# Substitutions in an antibody Fv against a bacterial cold shock domain-containing protein

Target, the cold shock domain-containing protein: MSDRLNGIVKWFSNAKGYGFIQPDEGDDVFVHHADIEMDGYRTLTEGEAVTFELVDNGTKGPRAQAVRRA

Starting Fv: VH: EVQLVESGPALVKPTQTLTLTCSFSGFSLDFDAANVSWIRQPPGKALEWLALIVIGEGKSYITYSSSLKTRLTISKDTSKSQVVLTMTNMDPVDTATYYCARTEADVEDTYFYLALWGRGTLVTVSS VL: QPVLTQPPSASGTPGQRVTISCSGSSSIIRFLHVSWYQQVPGTAPKLLIYGNNNRASGVPDRFSGSKSATSASLAISGLQSEDEADYYCAASDVTLKEVAVFGGGTKLTVL

The two are predicted to dock like this:
Amino acid sequence: MSDRLNGIVKWFSNAKGYGFIQPDEGDDVFVHHADIEMDGYRTLTEGEAVTFELVDNGTKGPRAQAVRRA
Amino acid sequence: EVQLVESGPALVKPTQTLTLTCSFSGFSLDFDAANVSWIRQPPGKALEWLALIVIGEGKSYITYSSSLKTRLTISKDTSKSQVVLTMTNMDPVDTATYYCARTEADVEDTYFYLALWGRGTLVTVSS
Amino acid sequence: QPVLTQPPSASGTPGQRVTISCSGSSSIIRFLHVSWYQQVPGTAPKLLIYGNNNRASGVPDRFSGSKSATSASLAISGLQSEDEADYYCAASDVTLKEVAVFGGGTKLTVL
């Protein structure tokens, strides 16, 4: 189980279905639109504060999951 | 069909800054959605990825080869349908053919691949 | 920085099957997706295989790709003289800072 981290959305594209979060510390972290937790259309806006779990499950590289607006 | 064409100087002196342009030849309605990489290949040597620009929502996300990132700048010029690479402090070891490539992403499996390559442009770094 | 290792050369006779390997550390290549590129001397690379085992448009089905936890392979069946070229593997994942890491290349000779 990963601790929750804080970050700022660095870039997100609705058309591409993914983006990157800049954590408070460390390198940018990838986010897939399906891992955004919200009602309706799953999207993020550049500059938006979020919380997330950093997950590495052994079949794909590390990524943000359970991403929520702060 | 979209084709990529690299342009820039064939000869650069040591310490100078190299500027290369990747132009889309032919019509492309999706330039603003396109991902573009730069790759180089020294004569008789292996390919080396240099930089990626991801273009979407009128904004770009950029990443560079970790070993060269202090020397590289990639940008787009939307009005000209061009991507520009700048590499500072050129040295004879930087002699290579430089390619741009349209880079595709498979979002579901989360990887990139270099789907369409330009023909390349040879840059020689010599006194 | 991951390192991908390919044999520097491979050879076969027309009609035979040849394989070219691409190996790396087990923890890195397991996360990554492999693509394969053909480079005929004097020309730009051309995509053959992406996502470990998907053929690019226009690539004959005698080209195939596979991957295990520690290595990937390109197989060419029914080898033809025009298959003589350099072949590069590359590994990628959108979560890596390095968008593509290339192997050293394999020169395939058709005897």

The site was a strand surface with exposed aromatics (W11, Y18, F20, F30), bordered by the K16 loop, the acidic D27, D28 and E46, and the loop from D56 to P62. Initially, CDR-H1 and CDR-H2 gathered around K16 and W11, CDR-H3 covered Y18 and F30, and the light chain reached F30, D27 and the loop around G61.

Binder residues carry H: (heavy) or L: (light), and target residues have no prefix. Numbering is sequential along each chain. All structures and binding outcomes here were computed predictions, and none was measured. Each design was built on and compared with the baseline, meaning the best design up to that point.

## Design 1: H:A33->H, H:V54->T, H:E57->Q

When H:A33->H, H:V54->T and H:E57->Q were introduced, predicted binding weakened. In the baseline, the H:A33 backbone hydrogen-bonded to K16, H:V54 lay against W11 and K16, and H:E57 bonded to S13 and the backbone of N14 and A15. The variant could not be placed reliably. A hydroxyl beside W11 or the loss of the glutamate's charge may have hurt.

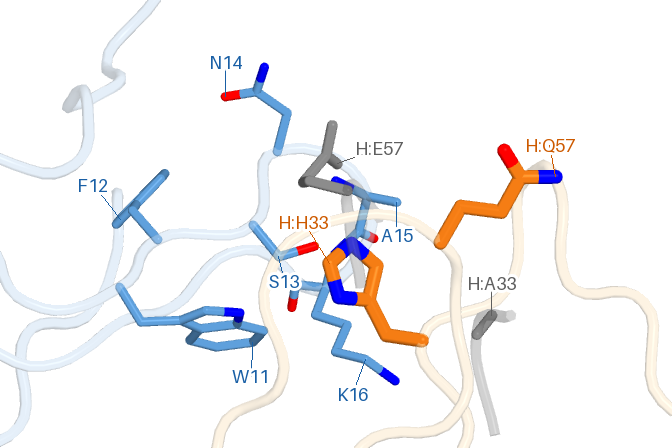
H:A33->H and H:E57->Q laid onto the baseline pose near W11 through K16, with old side chains gray, new ones orange and target residues blue. These views use one predicted model apiece and draw its polar contacts as dashes; only those that persist from model to model count as bonds in the text.

## Design 2: H:T110->V, L:V94->L

Carrying H:T110->V and L:V94->L, the binder improved in predicted binding and became the baseline. H:T110 had touched only F30, whereas valine also reached G61 and R63. Exchanging a hydroxyl for a methyl plausibly suited the phenyl ring. Meanwhile, L:94 shifted from F30 to P62, H:V107 picked up F30 and L:L96 met F20, although the H:E108 backbone bond to K60 disappeared. Neither substitution could be credited alone.

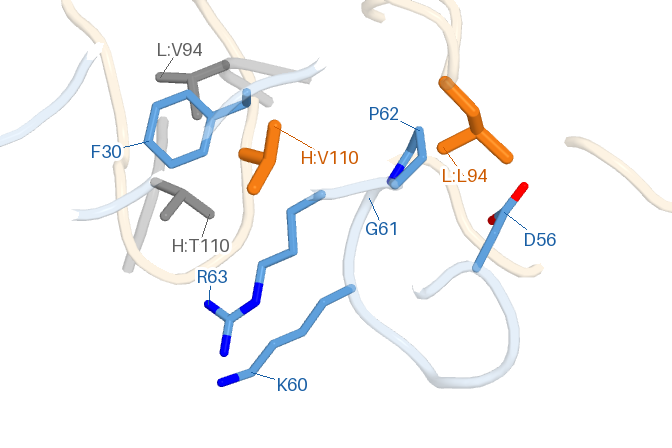
H:T110->V and L:V94->L with F30, G61, P62 and R63.

## Design 3: H:V107->T, L:F31->R

Once H:V107->T and L:F31->R were made, the modelled interaction was greatly strengthened, and both were carried forward. Threonine kept the valine's contacts with Y18 and F30 but left H32, while arginine lay against G58 as phenylalanine had. L:L96 lost F20. These contacts did not explain so large a gain.

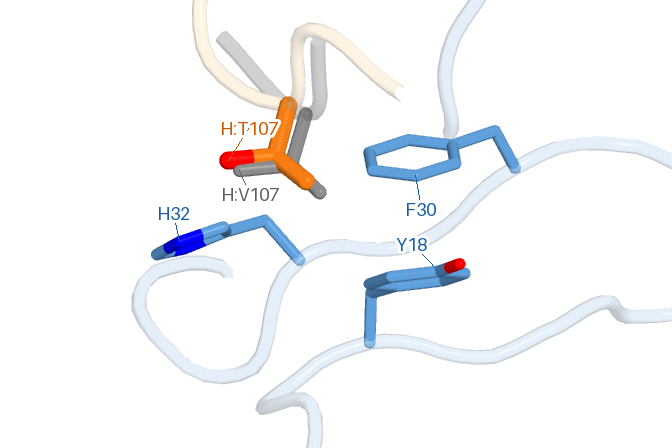
H:V107->T with Y18, F30 and H32.

## Design 4: H:D109->S, L:L96->T

Introduced into the baseline, H:D109->S and L:L96->T produced a loss in predicted binding. Serine retained the main-chain hydrogen bond to G61, and L:96 went from no consistent contact to grazing D27. Removing a negative charge near K60 was one possible cause.

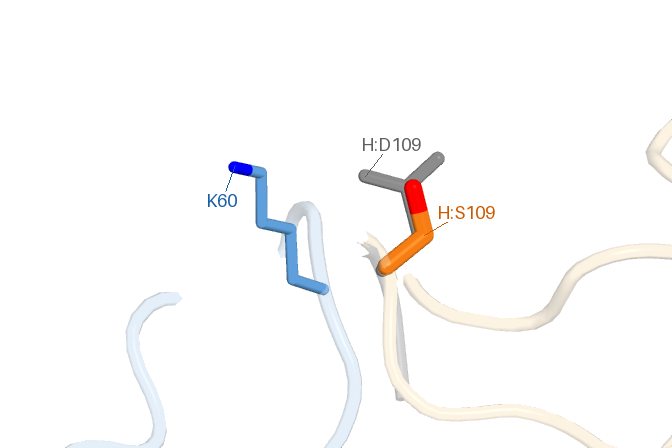
H:D109->S beside K60.

## Design 5: H:Y61->S, L:K97->R

With H:Y61->S and L:K97->R introduced, computed binding weakened sharply. H:Y61 had rested against K10, W11, F20 and D28 and hydrogen-bonded to D28, while L:K97 lay on D27, near the like-charged K10. No dependable pose emerged, but serine was presumably too small to cover the surface under the tyrosine ring.

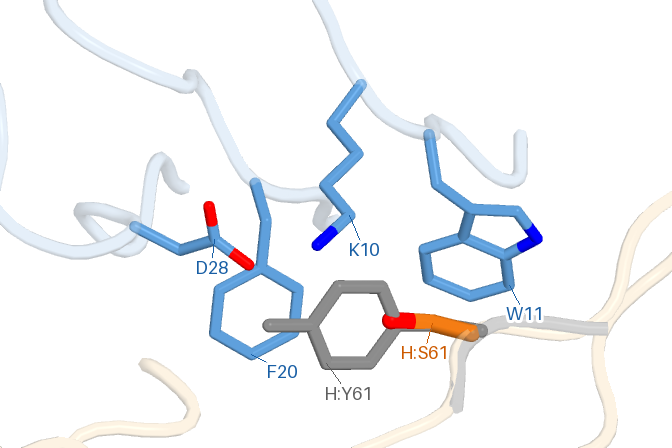
H:Y61->S laid onto the baseline pose with K10, W11, F20 and D28.

## Design 6: H:K59->R, H:Y61->W, L:L94->F

Carrying H:K59->R, H:Y61->W and L:L94->F, the binder was impaired in predicted binding. Arginine kept the E46 salt bridge, with a hydrogen bond to the F12 backbone replacing one to W11. Tryptophan still covered K10, W11 and F20 and bonded to D28, but no longer packed against it. L:F94 only skimmed P62, and H:V110 lost R63. The larger side chains may have fitted less closely.

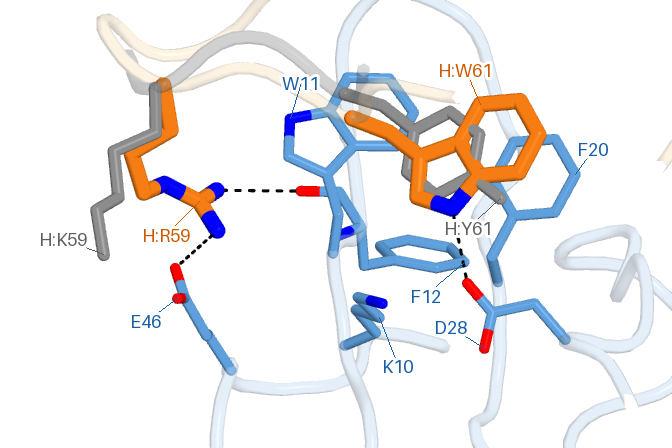
H:Y61->W and H:K59->R with K10, W11, F12, F20, D28 and E46.

## Design 7: H:E108->Q, H:V110->R, L:L96->N

Once H:E108->Q, H:V110->R and L:L96->N were made, the predicted interaction was severely undermined, and the pose was uncertain. H:E108 had only brushed K60 and L:L96 had no regular partner, whereas H:V110 sat against F30, G61 and R63. A long cation beside R63 was therefore the likeliest problem.

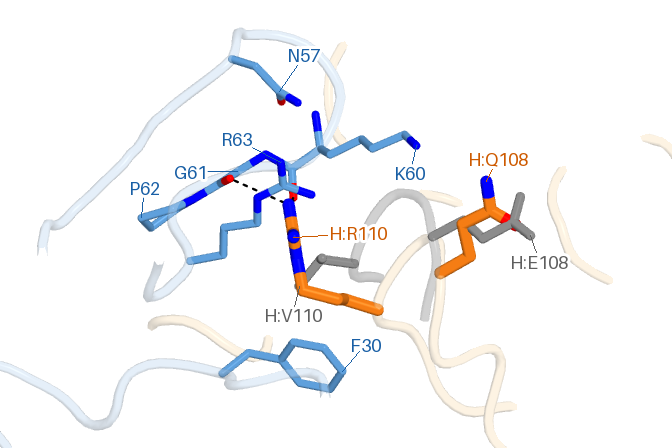
H:V110->R and H:E108->Q with F30, K60, G61 and R63.

## Design 8: H:A33->I, H:G56->V

Introduced into the baseline, H:A33->I and H:G56->V produced a large loss in computed binding. H:I33 kept the backbone bond to K16, and valine pressed on W11 and S13, which glycine had hardly reached. However, H:I55 lost its backbone bond to K16, and H:E57 let go of S13. The added bulk may have displaced CDR-H2 from its polar partners.

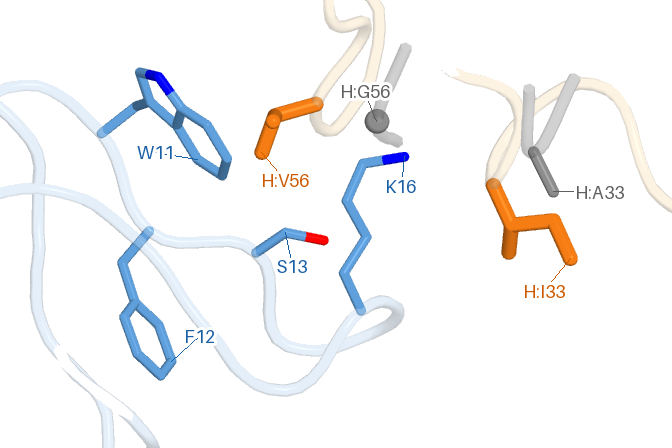
H:G56->V and H:A33->I with W11, F12, S13 and K16.

## Design 9: H:V54->S, H:D109->Q

When H:V54->S and H:D109->Q were introduced, predicted binding fell steeply, leaving no trustworthy pose. Serine probably gave up the valine's nonpolar contact with W11 and K16. H:D109 had bonded to G61 through its main chain, and glutamine removed its charge near K60.

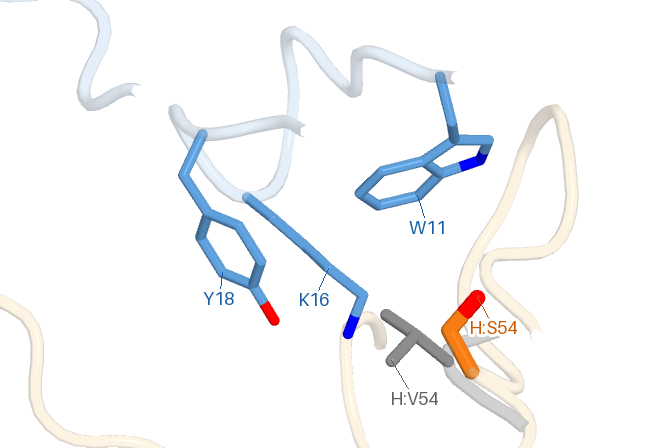
H:V54->S laid onto the baseline pose with W11, K16 and Y18.

## Design 10: H:A33->Y, L:T95->K

Carrying H:A33->Y and L:T95->K, the binder was essentially unchanged in predicted binding, so the baseline stayed. Tyrosine kept the backbone bond to K16 and added contact with A15. Lysine left P62 and only grazed D27 and D28, and H:I55 lost its bond to K16. Gains and losses may have cancelled.

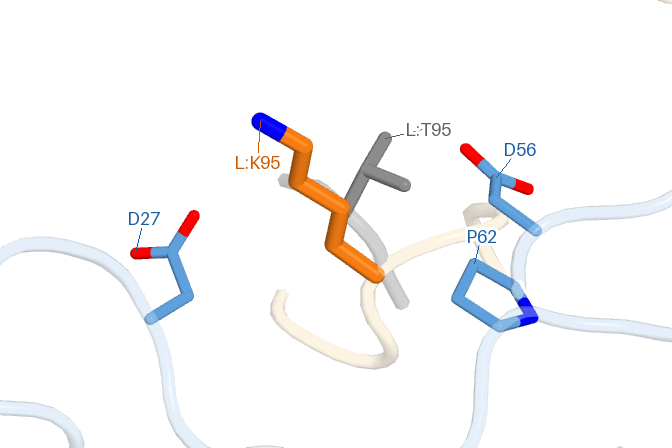
L:T95->K with D27, D56 and P62.

## Design 11: H:G56->R, H:Y61->F

Once H:G56->R and H:Y61->F were made, the modelled interaction was much weaker and its geometry unresolved. Phenylalanine lacked the hydroxyl for bonding to D28, and arginine put a long side chain where glycine had lightly touched W11, S13 and K16. Either could have been responsible.

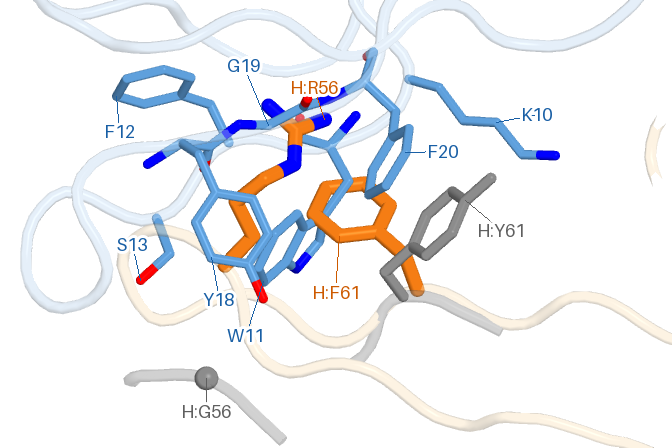
H:Y61->F and H:G56->R laid onto the baseline pose near K10, W11, S13 and F20.

## Design 12: H:S60->A, L:T95->L

Introduced into the baseline, H:S60->A and L:T95->L produced no net change in predicted binding and were not kept. Alanine remained at the fringe of W11, and leucine lay on P62 as threonine had. Neither hydroxyl appeared important.

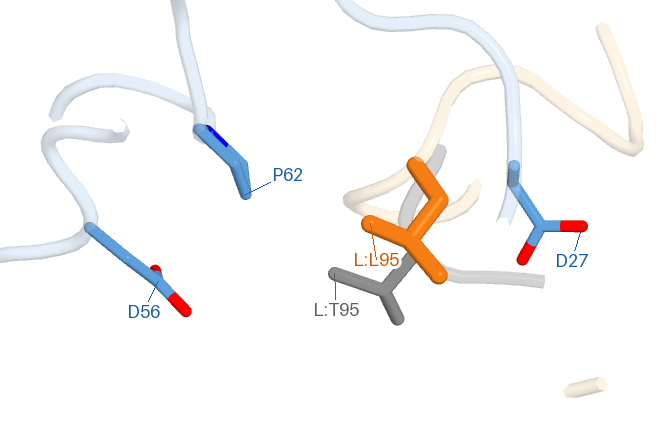
L:T95->L with D27, D56 and P62.

## Design 13: H:A34->V, H:Y61->V

With H:A34->V and H:Y61->V introduced, expected binding dropped greatly, and the complex could not be modelled with confidence. H:A34 had made only marginal contact with K16, so suspicion fell mainly on H:61, where valine offered neither a ring for W11 and F20 nor a donor for D28.

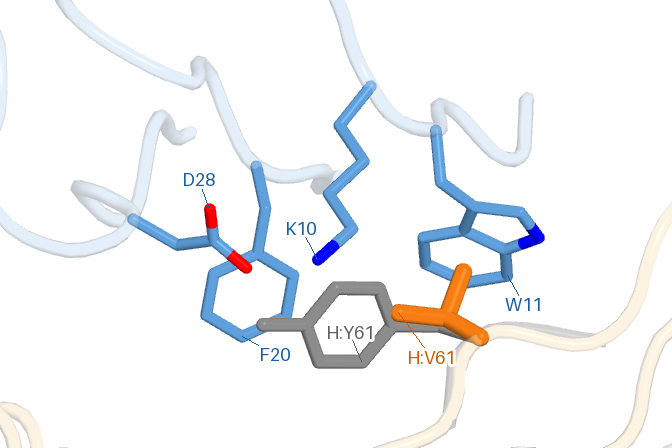
H:Y61->V laid onto the baseline pose with K10, W11, F20 and D28.

## Design 14: H:A33->L, H:V54->I, H:A105->I

Carrying H:A33->L, H:V54->I and H:A105->I, the binder improved in predicted binding and became the baseline. H:L33 preserved the backbone bond to K16. H:I54 kept W11 and K16 and extended to F20, while H:I105 added F30 to the alanine's contact with Y18. The H:E108 backbone also gained a bond to R63. Fuller aliphatic coverage of the aromatics was a reasonable explanation, although no substitution was tested alone.

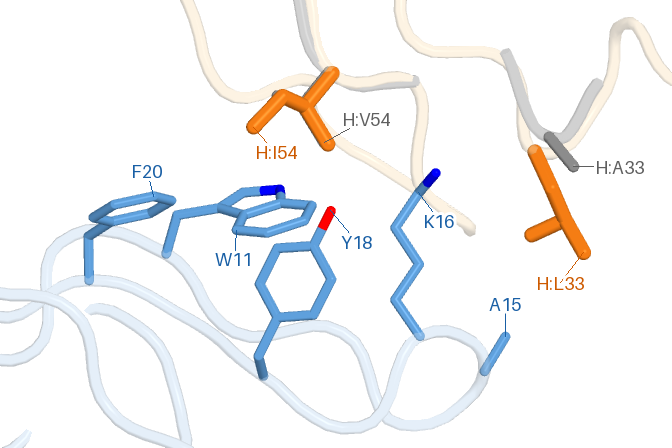
H:V54->I and H:A33->L with W11, A15, K16, Y18 and F20.

## Design 15: H:G56->P, H:S60->L, H:T107->S

Once H:G56->P, H:S60->L and H:T107->S were made, the computed interaction was badly undermined, with no reliable placement. Proline may have distorted CDR-H2 near W11 and S13, and leucine added bulk where serine had just reached W11. At H:107, serine removed a methyl from a residue lying on Y18 and F30.

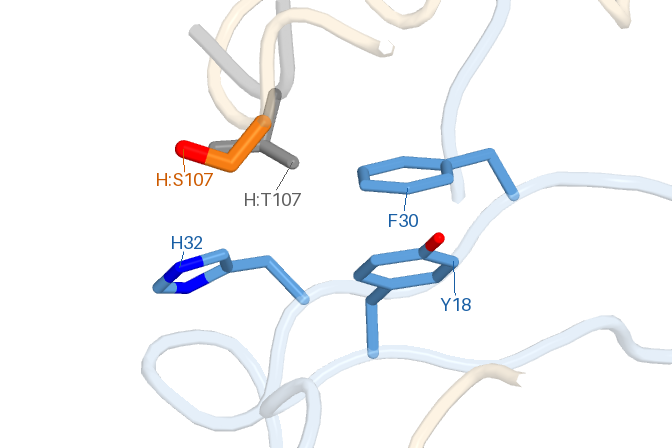
H:T107->S laid onto the baseline pose with Y18, F30 and H32.

## Design 16: H:L33->R, H:I54->Y

Introduced into the baseline, H:L33->R and H:I54->Y produced a large loss in predicted binding. Tyrosine held W11 and K16 but lost F20, and the hydrogen bonds to K16 from H:33, H:N35 and H:I55 all vanished. A nearby positive charge, crowding by the ring, or both may have dislodged the target's lysine.

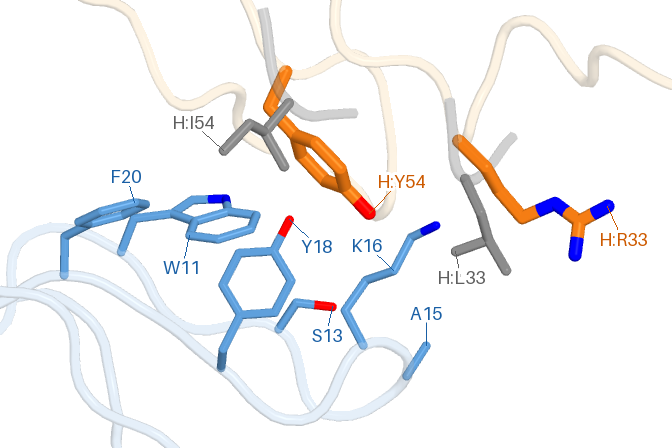
H:I54->Y and H:L33->R with W11, K16, Y18 and F20.

## Design 17: H:I54->H, H:I55->F, L:L94->Y

When H:I54->H, H:I55->F and L:L94->Y were introduced, predicted binding stayed about the same, and the baseline was retained. Histidine kept W11 and F20 and traded K16 for packing and a hydrogen bond with Y18. H:F55 preserved the backbone bond to K16. Where L:L94 had skimmed G61 and P62, tyrosine lay on D56 and P62 and bonded to D56. The cost of desolvating polar groups may have offset the new bonds.

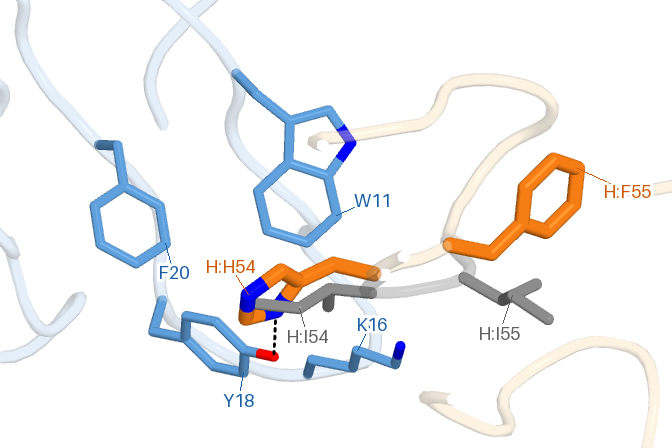
H:I54->H and H:I55->F with W11, K16, Y18 and F20.

## The overall best and what this target wanted

Design 14 was the overall best and was predicted to bind far better than the start. It carried H:A33->L, H:V54->I, H:A105->I, H:V107->T, H:T110->V, L:F31->R and L:V94->L.

Final Fv: VH: EVQLVESGPALVKPTQTLTLTCSFSGFSLDFDLANVSWIRQPPGKALEWLALIIIGEGKSYITYSSSLKTRLTISKDTSKSQVVLTMTNMDPVDTATYYCARTEIDTEDVYFYLALWGRGTLVTVSS VL: QPVLTQPPSASGTPGQRVTISCSGSSSIIRRLHVSWYQQVPGTAPKLLIYGNNNRASGVPDRFSGSKSATSASLAISGLQSEDEADYYCAASDLTLKEVAVFGGGTKLTVL

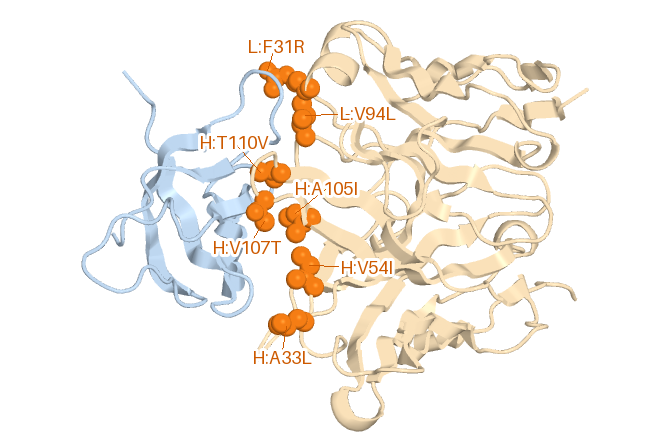
The whole final complex, with the target pale blue, the binder pale orange and the substituted side chains as orange spheres.

Because substitutions always came in groups, preferences at single positions remained inferences. The predictions favored medium-sized, mostly nonpolar side chains over the aromatic face: isoleucine at H:54 against W11 and F20, isoleucine at H:105 and threonine at H:107 over Y18 and F30, and valine at H:110 on F30. They also favored tyrosine at H:61, which combined ring packing with a bond to D28. Every design replacing it fared worse.

Around that core, they favored hydrogen bonds to K16 from H:N35 and the H:33 and H:55 backbones, glycine at H:56, and H:E57 bonding to S13 through A15. In the final model, complementary charges lined the rim: H:K59 with E46, H:D109 with K60, L:R31 with D56 and L:K97 with D27.

L:95 tolerated quite different side chains. The changes to avoid, going by the predictions, were bulk or proline at H:56, serine, threonine or tyrosine at H:54, loss of the acid at H:109, and arginine at H:33 or H:110, beside the target's own positive charges.